# A nanobody at the pocket of a peptidylprolyl isomerase

A lone tryptophan marked the binding site of the target, a peptidylprolyl isomerase from Opisthokonta. It lay in a pocket of aromatic and aliphatic side chains, with charged residues on the rim. The structures and binding effects described here were all predicted by computation, and none was measured.

Target sequence: MTVTVETLQAGDGQNFPKKGDTVSMHYVGTLLNGNKFDSSRDRGQPFQTKIGVGQVIKGWDEGVPQLSLGQKAKLTCTPDYAYGSRAMGNIIPANSTLIFEVELLKIN

Starting nanobody (VHH) sequence: QLQLVESGGGLVQAGGSMRLSCAASRNIDGYFMGWHRQAPGKQRELVAKIYLGRIDYADSVKGRFTISRDNTKNTVYLQMNSLKVEDTAVYYCAALQIGKIATYWGQGTQVTVSS

Backbone model:
């Protein structure tokens, strides 16, 4: 059970988030069946969080630090690295693998 | 930090109606917003939640309660109709951003339904 990181567009290859950094990113989240459940791009508002400190799902805490500034990547998060047995309303079923297309926009 | 303040609770007769409001301190677009309640001696339970127009209700309130949101005012509402004594509880507003783990909670507002 883990997060898989697949590069879609290279970043700068030099600036990676460190534990405790604040990152700004866009994401598009889909289920394994392809259904989109969320998109920060549709809202036009980047997501911002401290990374590596347990504020976000484990797949983001472990996956996002692998991206360099400007990188787009597909993060595939098994349930243990996402919301596990917890369903998120009627949009993310319990025990879902979640796929996030992430673009790292800013570090600090 | 997101802050949530509930209002609109109070005393109402069974069969009556009441509308709760939850004001957020900043933009709630991108948040799961919801209402939970805790009756005396019971655990807090989900009442309703809303995300991007998708709504889910507890079976016990379906057809009687309606959740809605106004993102321009950063406010979530719970319209409660056909109230029953069993609806008596402290009602809490909750917010969770997709990606995040921790839920933000308000202080709660008391709803008391008298027979």
């Amino acid at each position: 059970m883990t997060v898989t990181v697949e590069t879609l567009q290279a970043g700068d290859g030099q600036n990676f988030p460190k534990k405790g950094d604040t990152v700004s990113m866009h994401y598009v989240g889909t289920l394994l069946n392809g259904n989109k459940f969320d998109s920060s791009r549709d809202r036009g508002q980047p997501f911002q969080t401290k990374i590596g400190v347990g504020q976000v799902i484990k797949g983001w805490d472990e996956g996002v630090p692998q991206l360099s500034l400007g990188q787009k990547a597909k993060l595939t998060c098994t349930p243990d690295y996402a919301y596990g047995s917890r369903a998120m309303g009627n949009i993310i079923p319990a025990n879902s693998t979640l796929i996030f297309e992430v673009e790292l926009l800013k570090i600090n | 930090q997101l802050q949530l303040v509930e209002s609109g609770g109070g005393l109402v007769q069974a069969g009556g109606s009441m509308r709760l409001s939850c004001a957020a301190s900043r933009n709630i677009d991108g948040y799961f917003m919801g209402w939970h309640r805790q009756a005396p001696g019971k655990q807090r339970e989900l009442v309703a939640k809303i995300y991007l127009g998708r709504i889910d209700y507890a079976d016990s309130v379906k057809g009687r309660f309606t959740i809605s949101r106004d993102n321009t005012k950063n406010t979530v509402y719970l319209q409660m109709n056909s109230l029953k004594v069993e609806d008596t509880a402290v009602y809490y507003c909750a917010a969770l951003q997709i990606g995040k783990i921790a839920t933000y909670w308000g202080q709660g507002t008391q709803v008391t339904v008298s027979s």

Residues were numbered sequentially along each chain, not by an antibody scheme. The binder's CDR3 entered the pocket and hydrogen-bonded through its backbone to target Q55, I57 and Y83, while CDR1 and CDR2 met the rim at target D38, R43 and the loop from M88 to I91. Each trial introduced mutations into the best binder so far, termed the reference.

## CDR2 on the rim and CDR3 in the pocket

Trial 1 combined F32->Y, Y51->Q, R54->W and K100->S. Binder F32, Y51 and R54 had all touched target I91, with Y51 also hydrogen-bonding to target D38, and K100 had lain against target F47 and V56. The predicted effect was strongly negative, and the complex could not be modelled reliably. Serine would lack lysine's long packing surface, although any of the mutations could have been responsible.

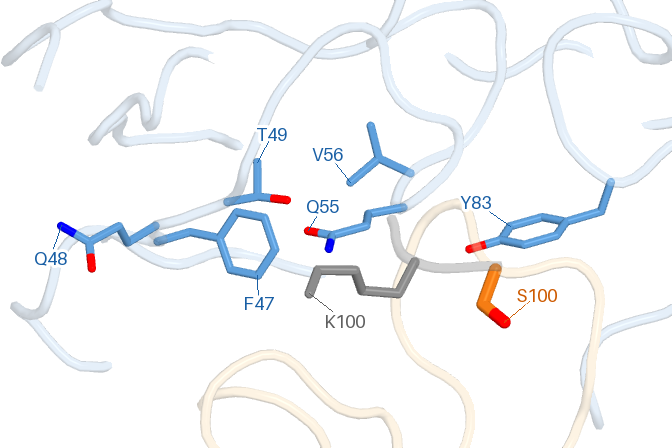
K100->S near target F47, V56 and Y83, with the old side chain in gray, the new one in orange and target residues in blue. Throughout, dashed lines are the polar contacts of just the one model drawn; some don't hold up in repeat predictions, and the text doesn't count them.

Trial 2 introduced Y51->L, G53->T, I98->V and T103->D. Binder Y51 and I98 had both contacted target D38, whereas G53 and T103 had no consistent partner. Predicted binding was greatly improved, and this variant became the reference. L51 gave up the hydrogen bond and packed against target F37 and I91, V98 met target Y27 and D38, and D103 formed a salt bridge with target R86. T53 stayed free. Elsewhere, binder F32 reached target I92, K49 reached target M88, and R54 hydrogen-bonded to the backbone of target K36. A better hydrophobic fit and the new charge pair plausibly contributed, but their shares could not be separated.

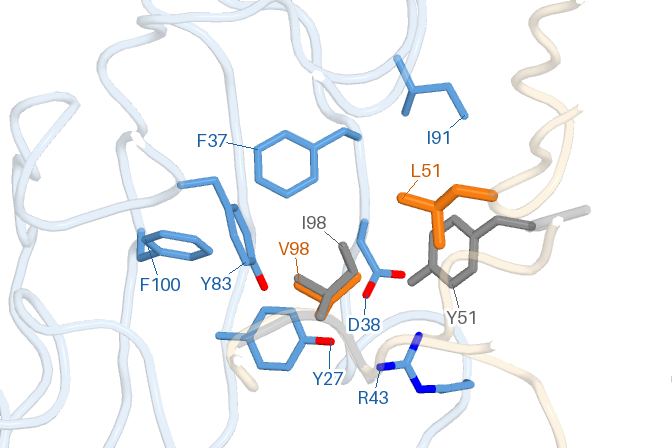
I98->V and Y51->L among target Y27, F37, D38 and I91.

In trial 3, the mutations were D56->Y, L96->M, Q97->M and V98->K. Binder D56 had hydrogen-bonded to target N90. In CDR3, L96 had touched target Y83 and M88, Q97 target F47, and V98 target Y27 and D38. The set was predicted to be highly deleterious and gave no dependable binding mode. Placing a charged lysine in the aromatic pocket was one likely cost.

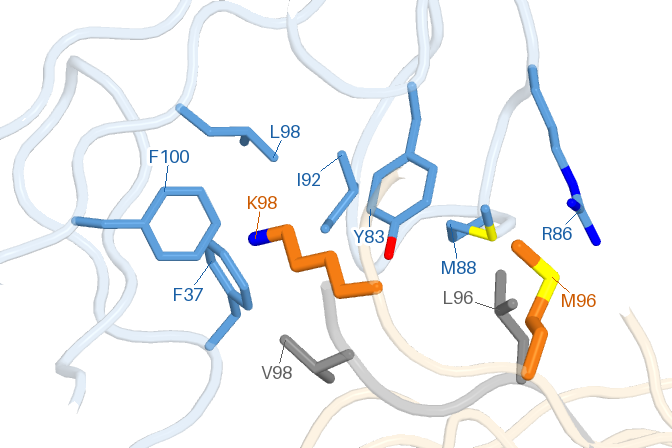
V98->K and L96->M, overlaid on the reference pose, near target F37, Y83 and M88.

Trial 4 tested G30->N, K49->V, L51->M and Q97->Y. Binder G30 had grazed target Y27, D38 and R43, K49 and L51 had shared target I91, and Q97 had rested on target F47. These changes were predicted to destabilize the complex severely. The binder's placement became uncertain, perhaps in part because packing around target I91 was disturbed.

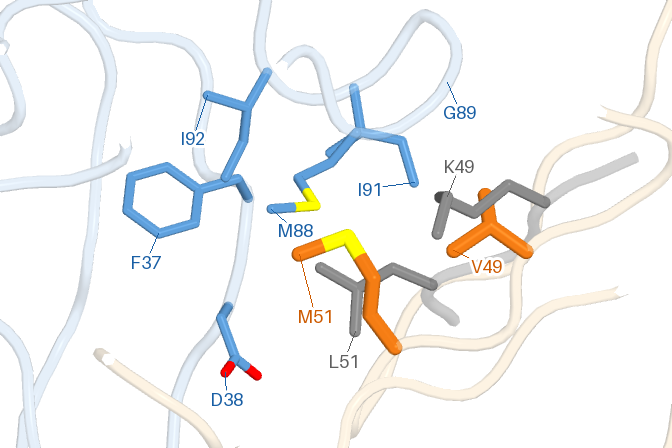
L51->M and K49->V beside target F37, M88 and I91.

Trial 5 brought together I50->V, D56->E and G99->S. Binder I50 had lightly touched target I91, D56 had engaged target G89 and N90, and the G99 backbone had hydrogen-bonded to target I57 and Y83. Predicted binding was sharply reduced, and no reliable structure emerged. A backbone held so close to the target may have left no room for even a serine side chain.

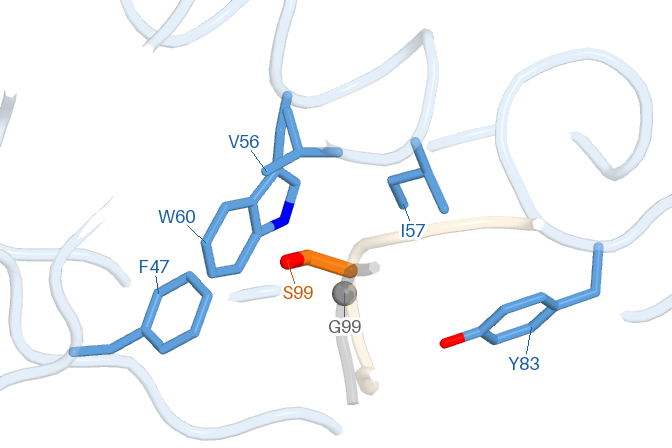
G99->S among target V56, I57, W60 and Y83.

Trial 6 comprised F32->H, L52->V, R54->S and K100->N. Binder F32 had covered target M88, I91 and I92, L52 had brushed target F37 and D38, R54 had met target K36, F37 and I91, and K100 had lined target F47 and V56. The predicted effect was markedly negative. No trustworthy pose remained to explain it, though smaller or more polar side chains would be expected to cover these hydrophobic surfaces less well.

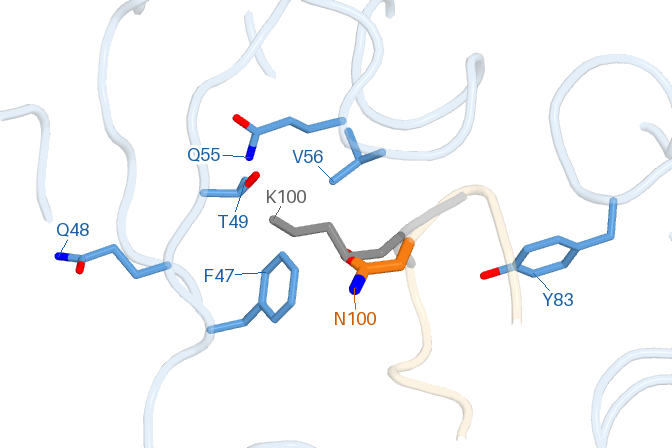
K100->N near target F47, Q55, V56 and Y83.

## The flanks of CDR2 and the tip of CDR3

Trial 7 made R54->A alone, removing the side chain that hydrogen-bonded to the target K36 backbone and leaned on target F37 and I91. The mutation was predicted to be neutral and was not retained. A54 touched only target I91, suggesting that the arginine's other contacts brought little net benefit.

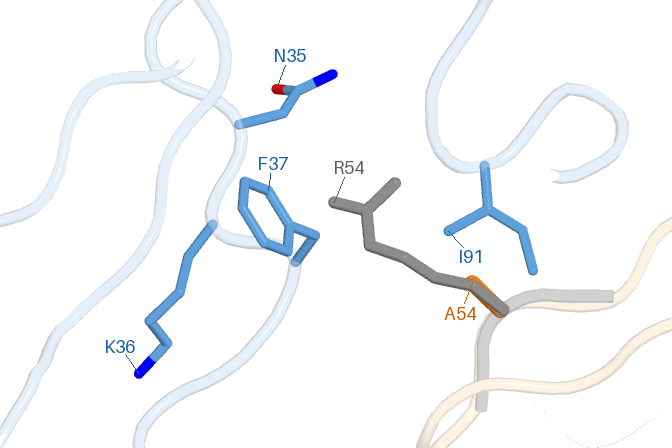
R54->A beside target K36, F37 and I91.

Trial 8 joined F32->Y, V98->T and G99->L. Binder F32 had faced the target's M88 loop, V98 had adjoined target Y27 and D38, and G99 had bonded to target I57 and Y83. Predicted binding was greatly reduced, with no well-defined complex. Leucine may have crowded the pocket, and the added hydroxyls may have been costly to bury.

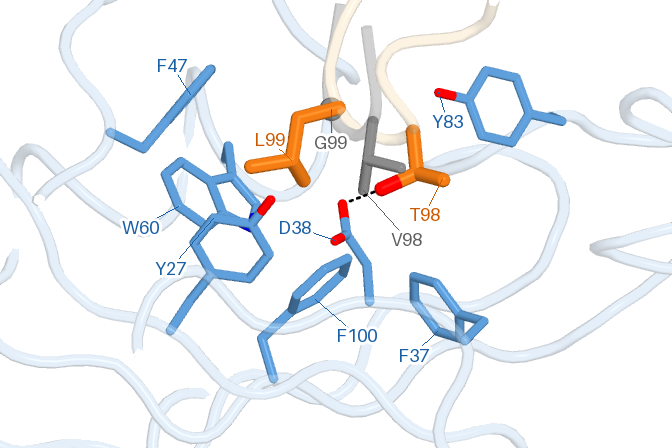
G99->L and V98->T among target Y27, D38, W60 and Y83.

In trial 9, I50->D changed a CDR2 residue that made only glancing contact with target I91. This single mutation was predicted to be severely deleterious, and the binder could no longer be placed with confidence. So slight a contact could hardly explain the loss. The isoleucine more probably supported the nanobody's own fold, where a charge would be poorly tolerated.

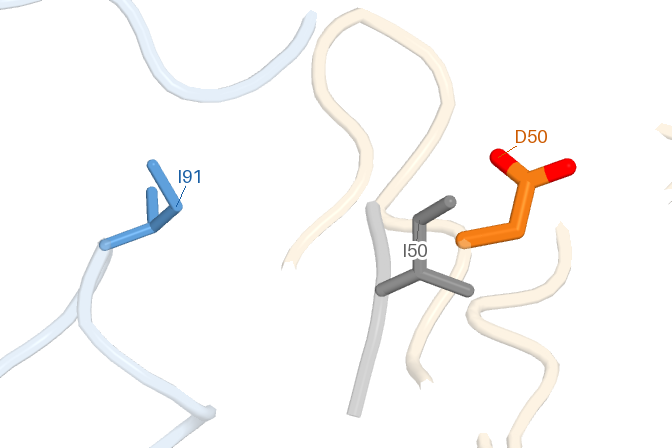
I50->D with target I91.

Trial 10 introduced D56->Y, Q97->E and I101->V. Binder D56 had hydrogen-bonded to target N90, Q97 had touched target F47, and I101 had packed against target V56 and I57 while pairing with the target Q55 backbone. The combination was predicted to be beneficial and became the reference. Y56 exchanged the polar contacts for packing against target G89 and I91, and E97 stayed on target F47. V101 kept its predecessor's contacts, adding packing against target Q55 and a backbone hydrogen bond to target R86. The smaller valine may have let CDR3 settle while tyrosine covered more of the rim, but neither effect was isolated.

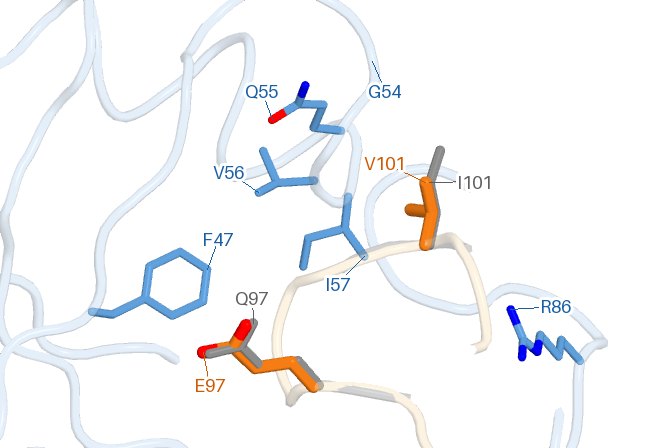
I101->V and Q97->E near target F47, Q55, V56 and R86.

Trial 11 repeated R54->A in the new reference, where the arginine still met target K36, F37 and I91. Predicted binding was essentially unchanged, and R54 was kept. Alanine again contacted only target I91, consistent with a rim hydrogen bond that water could readily replace.

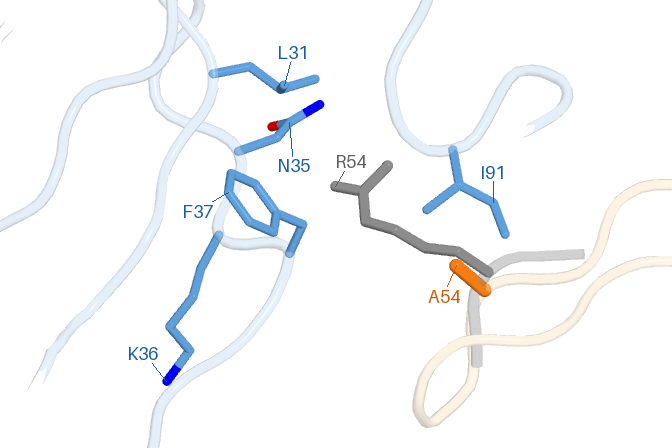
R54->A near target N35, K36, F37 and I91.

## Contacts with the target's Q55 and M88 loops

Trial 12 combined L51->F, Y56->D and V101->T. Binder L51 had packed against target F37 and I91, Y56 against target G89 and I91, and V101 along target Q55 to I57, with its backbone bonded to target R86. The predicted effect was strongly negative. F51 touched target D38 in place of F37, and D56 bonded to the target N90 backbone. T101 gained a hydrogen bond to the target G54 backbone but lost the one to R86. Binder K49 also left target I91 and lay near the like charge of target R86. The new polar contacts apparently did not repay the lost packing and possible repulsion.

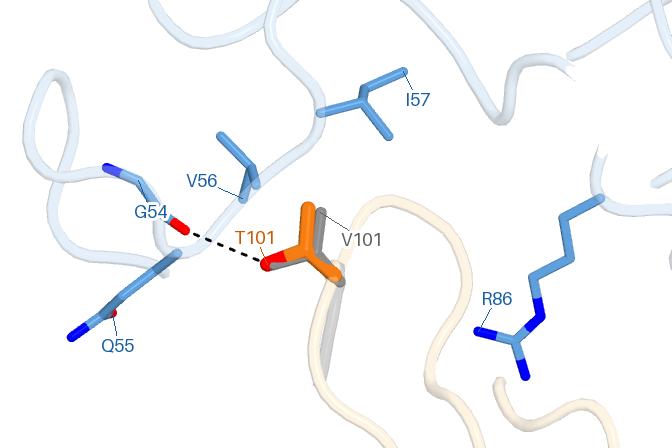
V101->T beside target G54, Q55, V56, I57 and R86.

Trial 13 made G30->M, F32->D, I55->M and K100->Y. Binder G30 and I55 had been marginal to the interface, whereas F32 had contacted target Y83, M88, I91 and I92, and K100 had run along target F47, Q55 and V56. The mutations were predicted to destabilize the complex greatly, leaving its geometry unresolved. A carboxylate in the hydrophobic seat of F32 was a plausible cause.

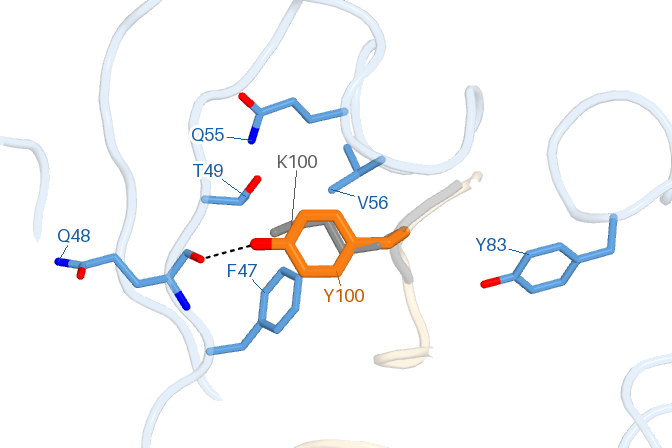
K100->Y near target F47, Q55, V56 and Y83.

## The pocket walls and the rim at target D38

Trial 14 tested L51->V, Y56->D, E97->R and G99->K. Binder L51 and Y56 had shared target I91, E97 had rested on target F47, and G99 had bonded to target I57 and Y83. Predicted binding was much reduced, and no credible pose was found. Like serine and leucine, lysine may not have fitted at position 99, although that glycine was never mutated alone.

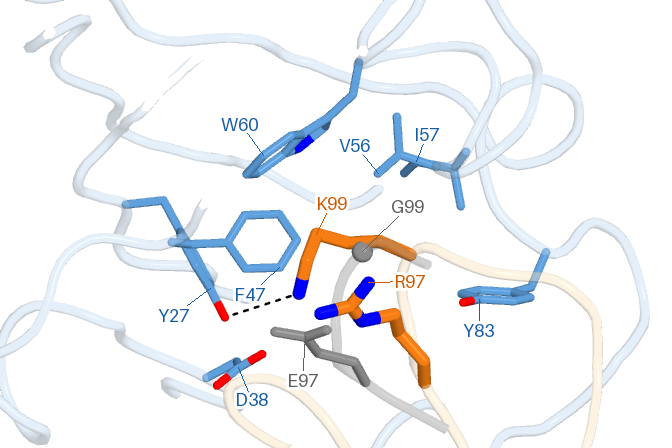
G99->K and E97->R among target F47, I57, W60 and Y83.

Trial 15 isolated V98->K, replacing the valine that lay against target Y27 and D38. It was predicted to be highly deleterious, with no settled binding mode. Although target D38 offered an opposite charge, the space probably could not accommodate a long, charged side chain. This mutation might therefore have sufficed to cause the outcome of trial 3.

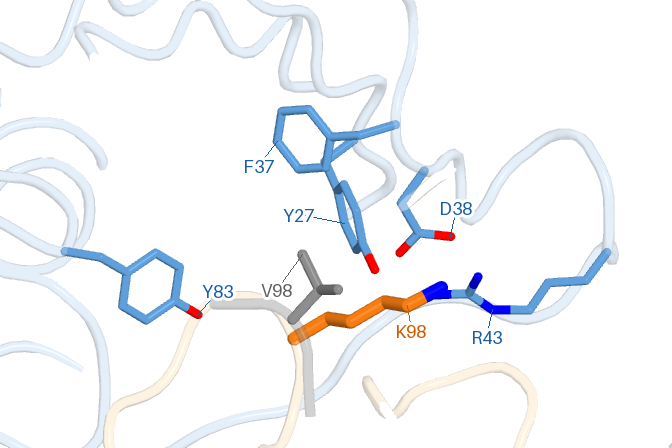
V98->K, overlaid on the reference pose, near target Y27, F37, D38 and R43.

In trial 16, L52->Y altered a CDR2 residue that only skimmed target F37 and D38. The predicted effect was neutral, and the reference stood. Y52 packed against target D38 and hydrogen-bonded to both it and target R43. The cost of stripping water from these charged groups may have cancelled the gain.

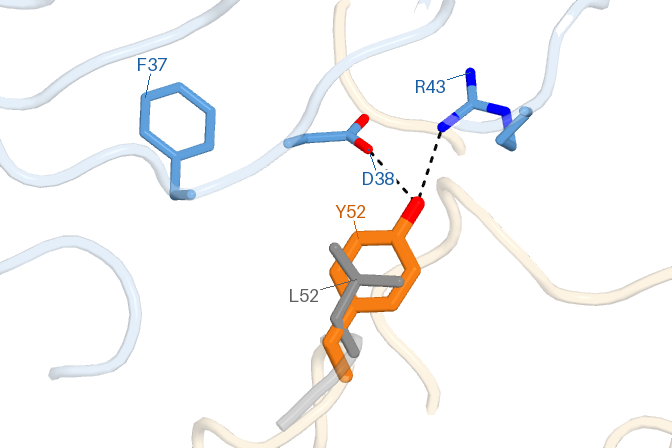
L52->Y beside target F37, D38 and R43.

Trial 17 comprised Y56->D, V101->T and D103->T. Binder Y56 had covered target G89 and I91, while the V101 backbone and the D103 carboxylate had both engaged target R86. The set was predicted to destabilize the complex considerably. D56 bonded to target N90 and T101 to the target G54 backbone, but T101 lacked the bond to target R86, which T103 scarcely reached. Releasing that arginine probably mattered, though the mutations shared with trial 12 may have been damaging enough without D103->T.

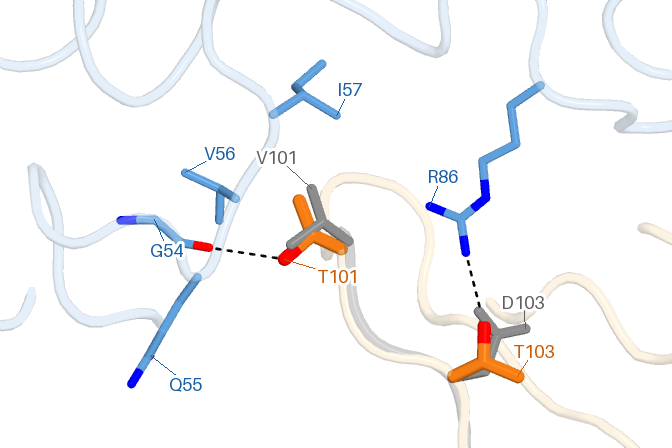
V101->T and D103->T near target G54, Q55 and R86.

Trial 18 made L52->H, again replacing the leucine at the edge of target F37 and D38. Predicted binding was improved, and the variant became the reference. H52 packed against target D38 and hydrogen-bonded to it. Because tyrosine had done the same without benefit, the contacts alone did not explain the gain. The smaller imidazole may have reached the carboxylate with less strain.

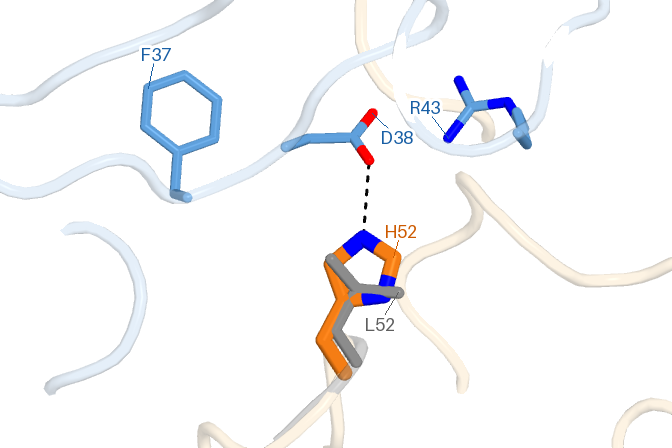
L52->H beside target F37, D38 and R43.

Trial 19 combined L51->H, R54->Y and I55->W. Binder L51 and R54 had both lain against target F37 and I91, and I55 had grazed target N90 and I91. The predicted effect was strongly negative. H51 hydrogen-bonded to target D38 and the F37 backbone, Y54 kept the bond to target K36, and W55 remained peripheral. However, neither H51 nor Y54 packed against target F37, binder F32 lost target Y83, and K49 lost target I91. Hydrophobic packing again seemed to be worth more than added hydrogen bonds.

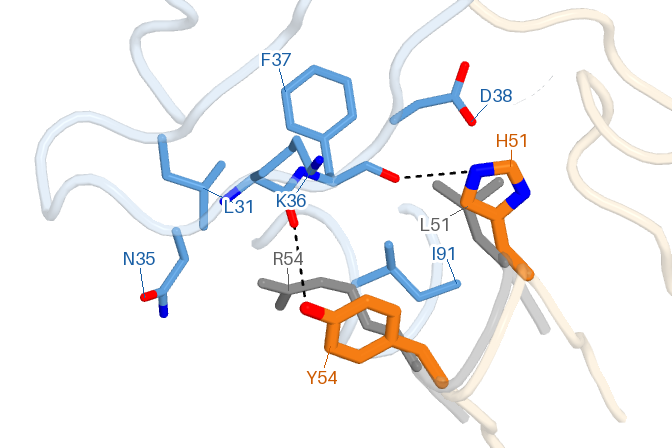
R54->Y and L51->H among target K36, F37, D38 and I91.

## The interface as a whole

The best design came from trial 18 and carried Y51->L, L52->H, G53->T, D56->Y, Q97->E, I98->V, I101->V and T103->D. Its interface was modelled with confidence, and predicted binding was greatly improved over the start.

Final nanobody sequence: QLQLVESGGGLVQAGGSMRLSCAASRNIDGYFMGWHRQAPGKQRELVAKILHTRIYYADSVKGRFTISRDNTKNTVYLQMNSLKVEDTAVYYCAALEVGKVADYWGQGTQVTVSS

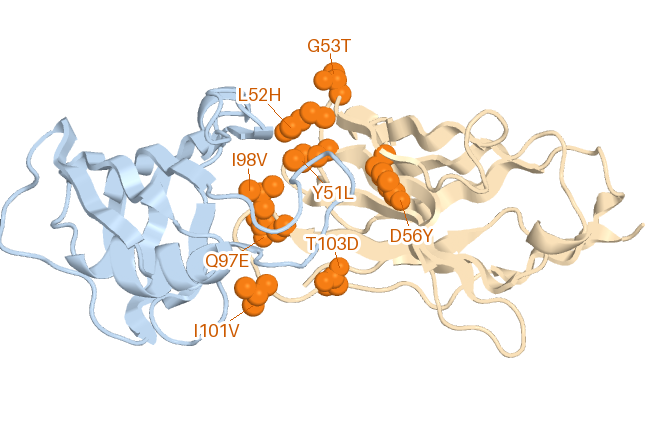
The final complex, with the target in pale blue, the binder in pale orange and side chains that differ from the start as orange spheres.

In the pocket, the predictions favored a compact CDR3 of V98, G99, K100 and V101, with backbone hydrogen bonds to target Q55, I57 and Y83, and an acidic D103 nearby to pair with target R86. On the rim, they favored hydrophobic or aromatic side chains at binder positions 32, 51, 56 and 96, covering target F37, Y83, M88 and I91, together with histidine at 52 facing target D38. The arginine at binder position 54 was dispensable.

Most of these preferences were inferred from combined mutations. Single mutations supported H52 and argued against aspartate at 50 and lysine at 98. Less directly, the predictions disfavored adding a side chain at binder position 99, loosening the hold on target R86, and trading hydrophobic packing on the rim for extra hydrogen bonds.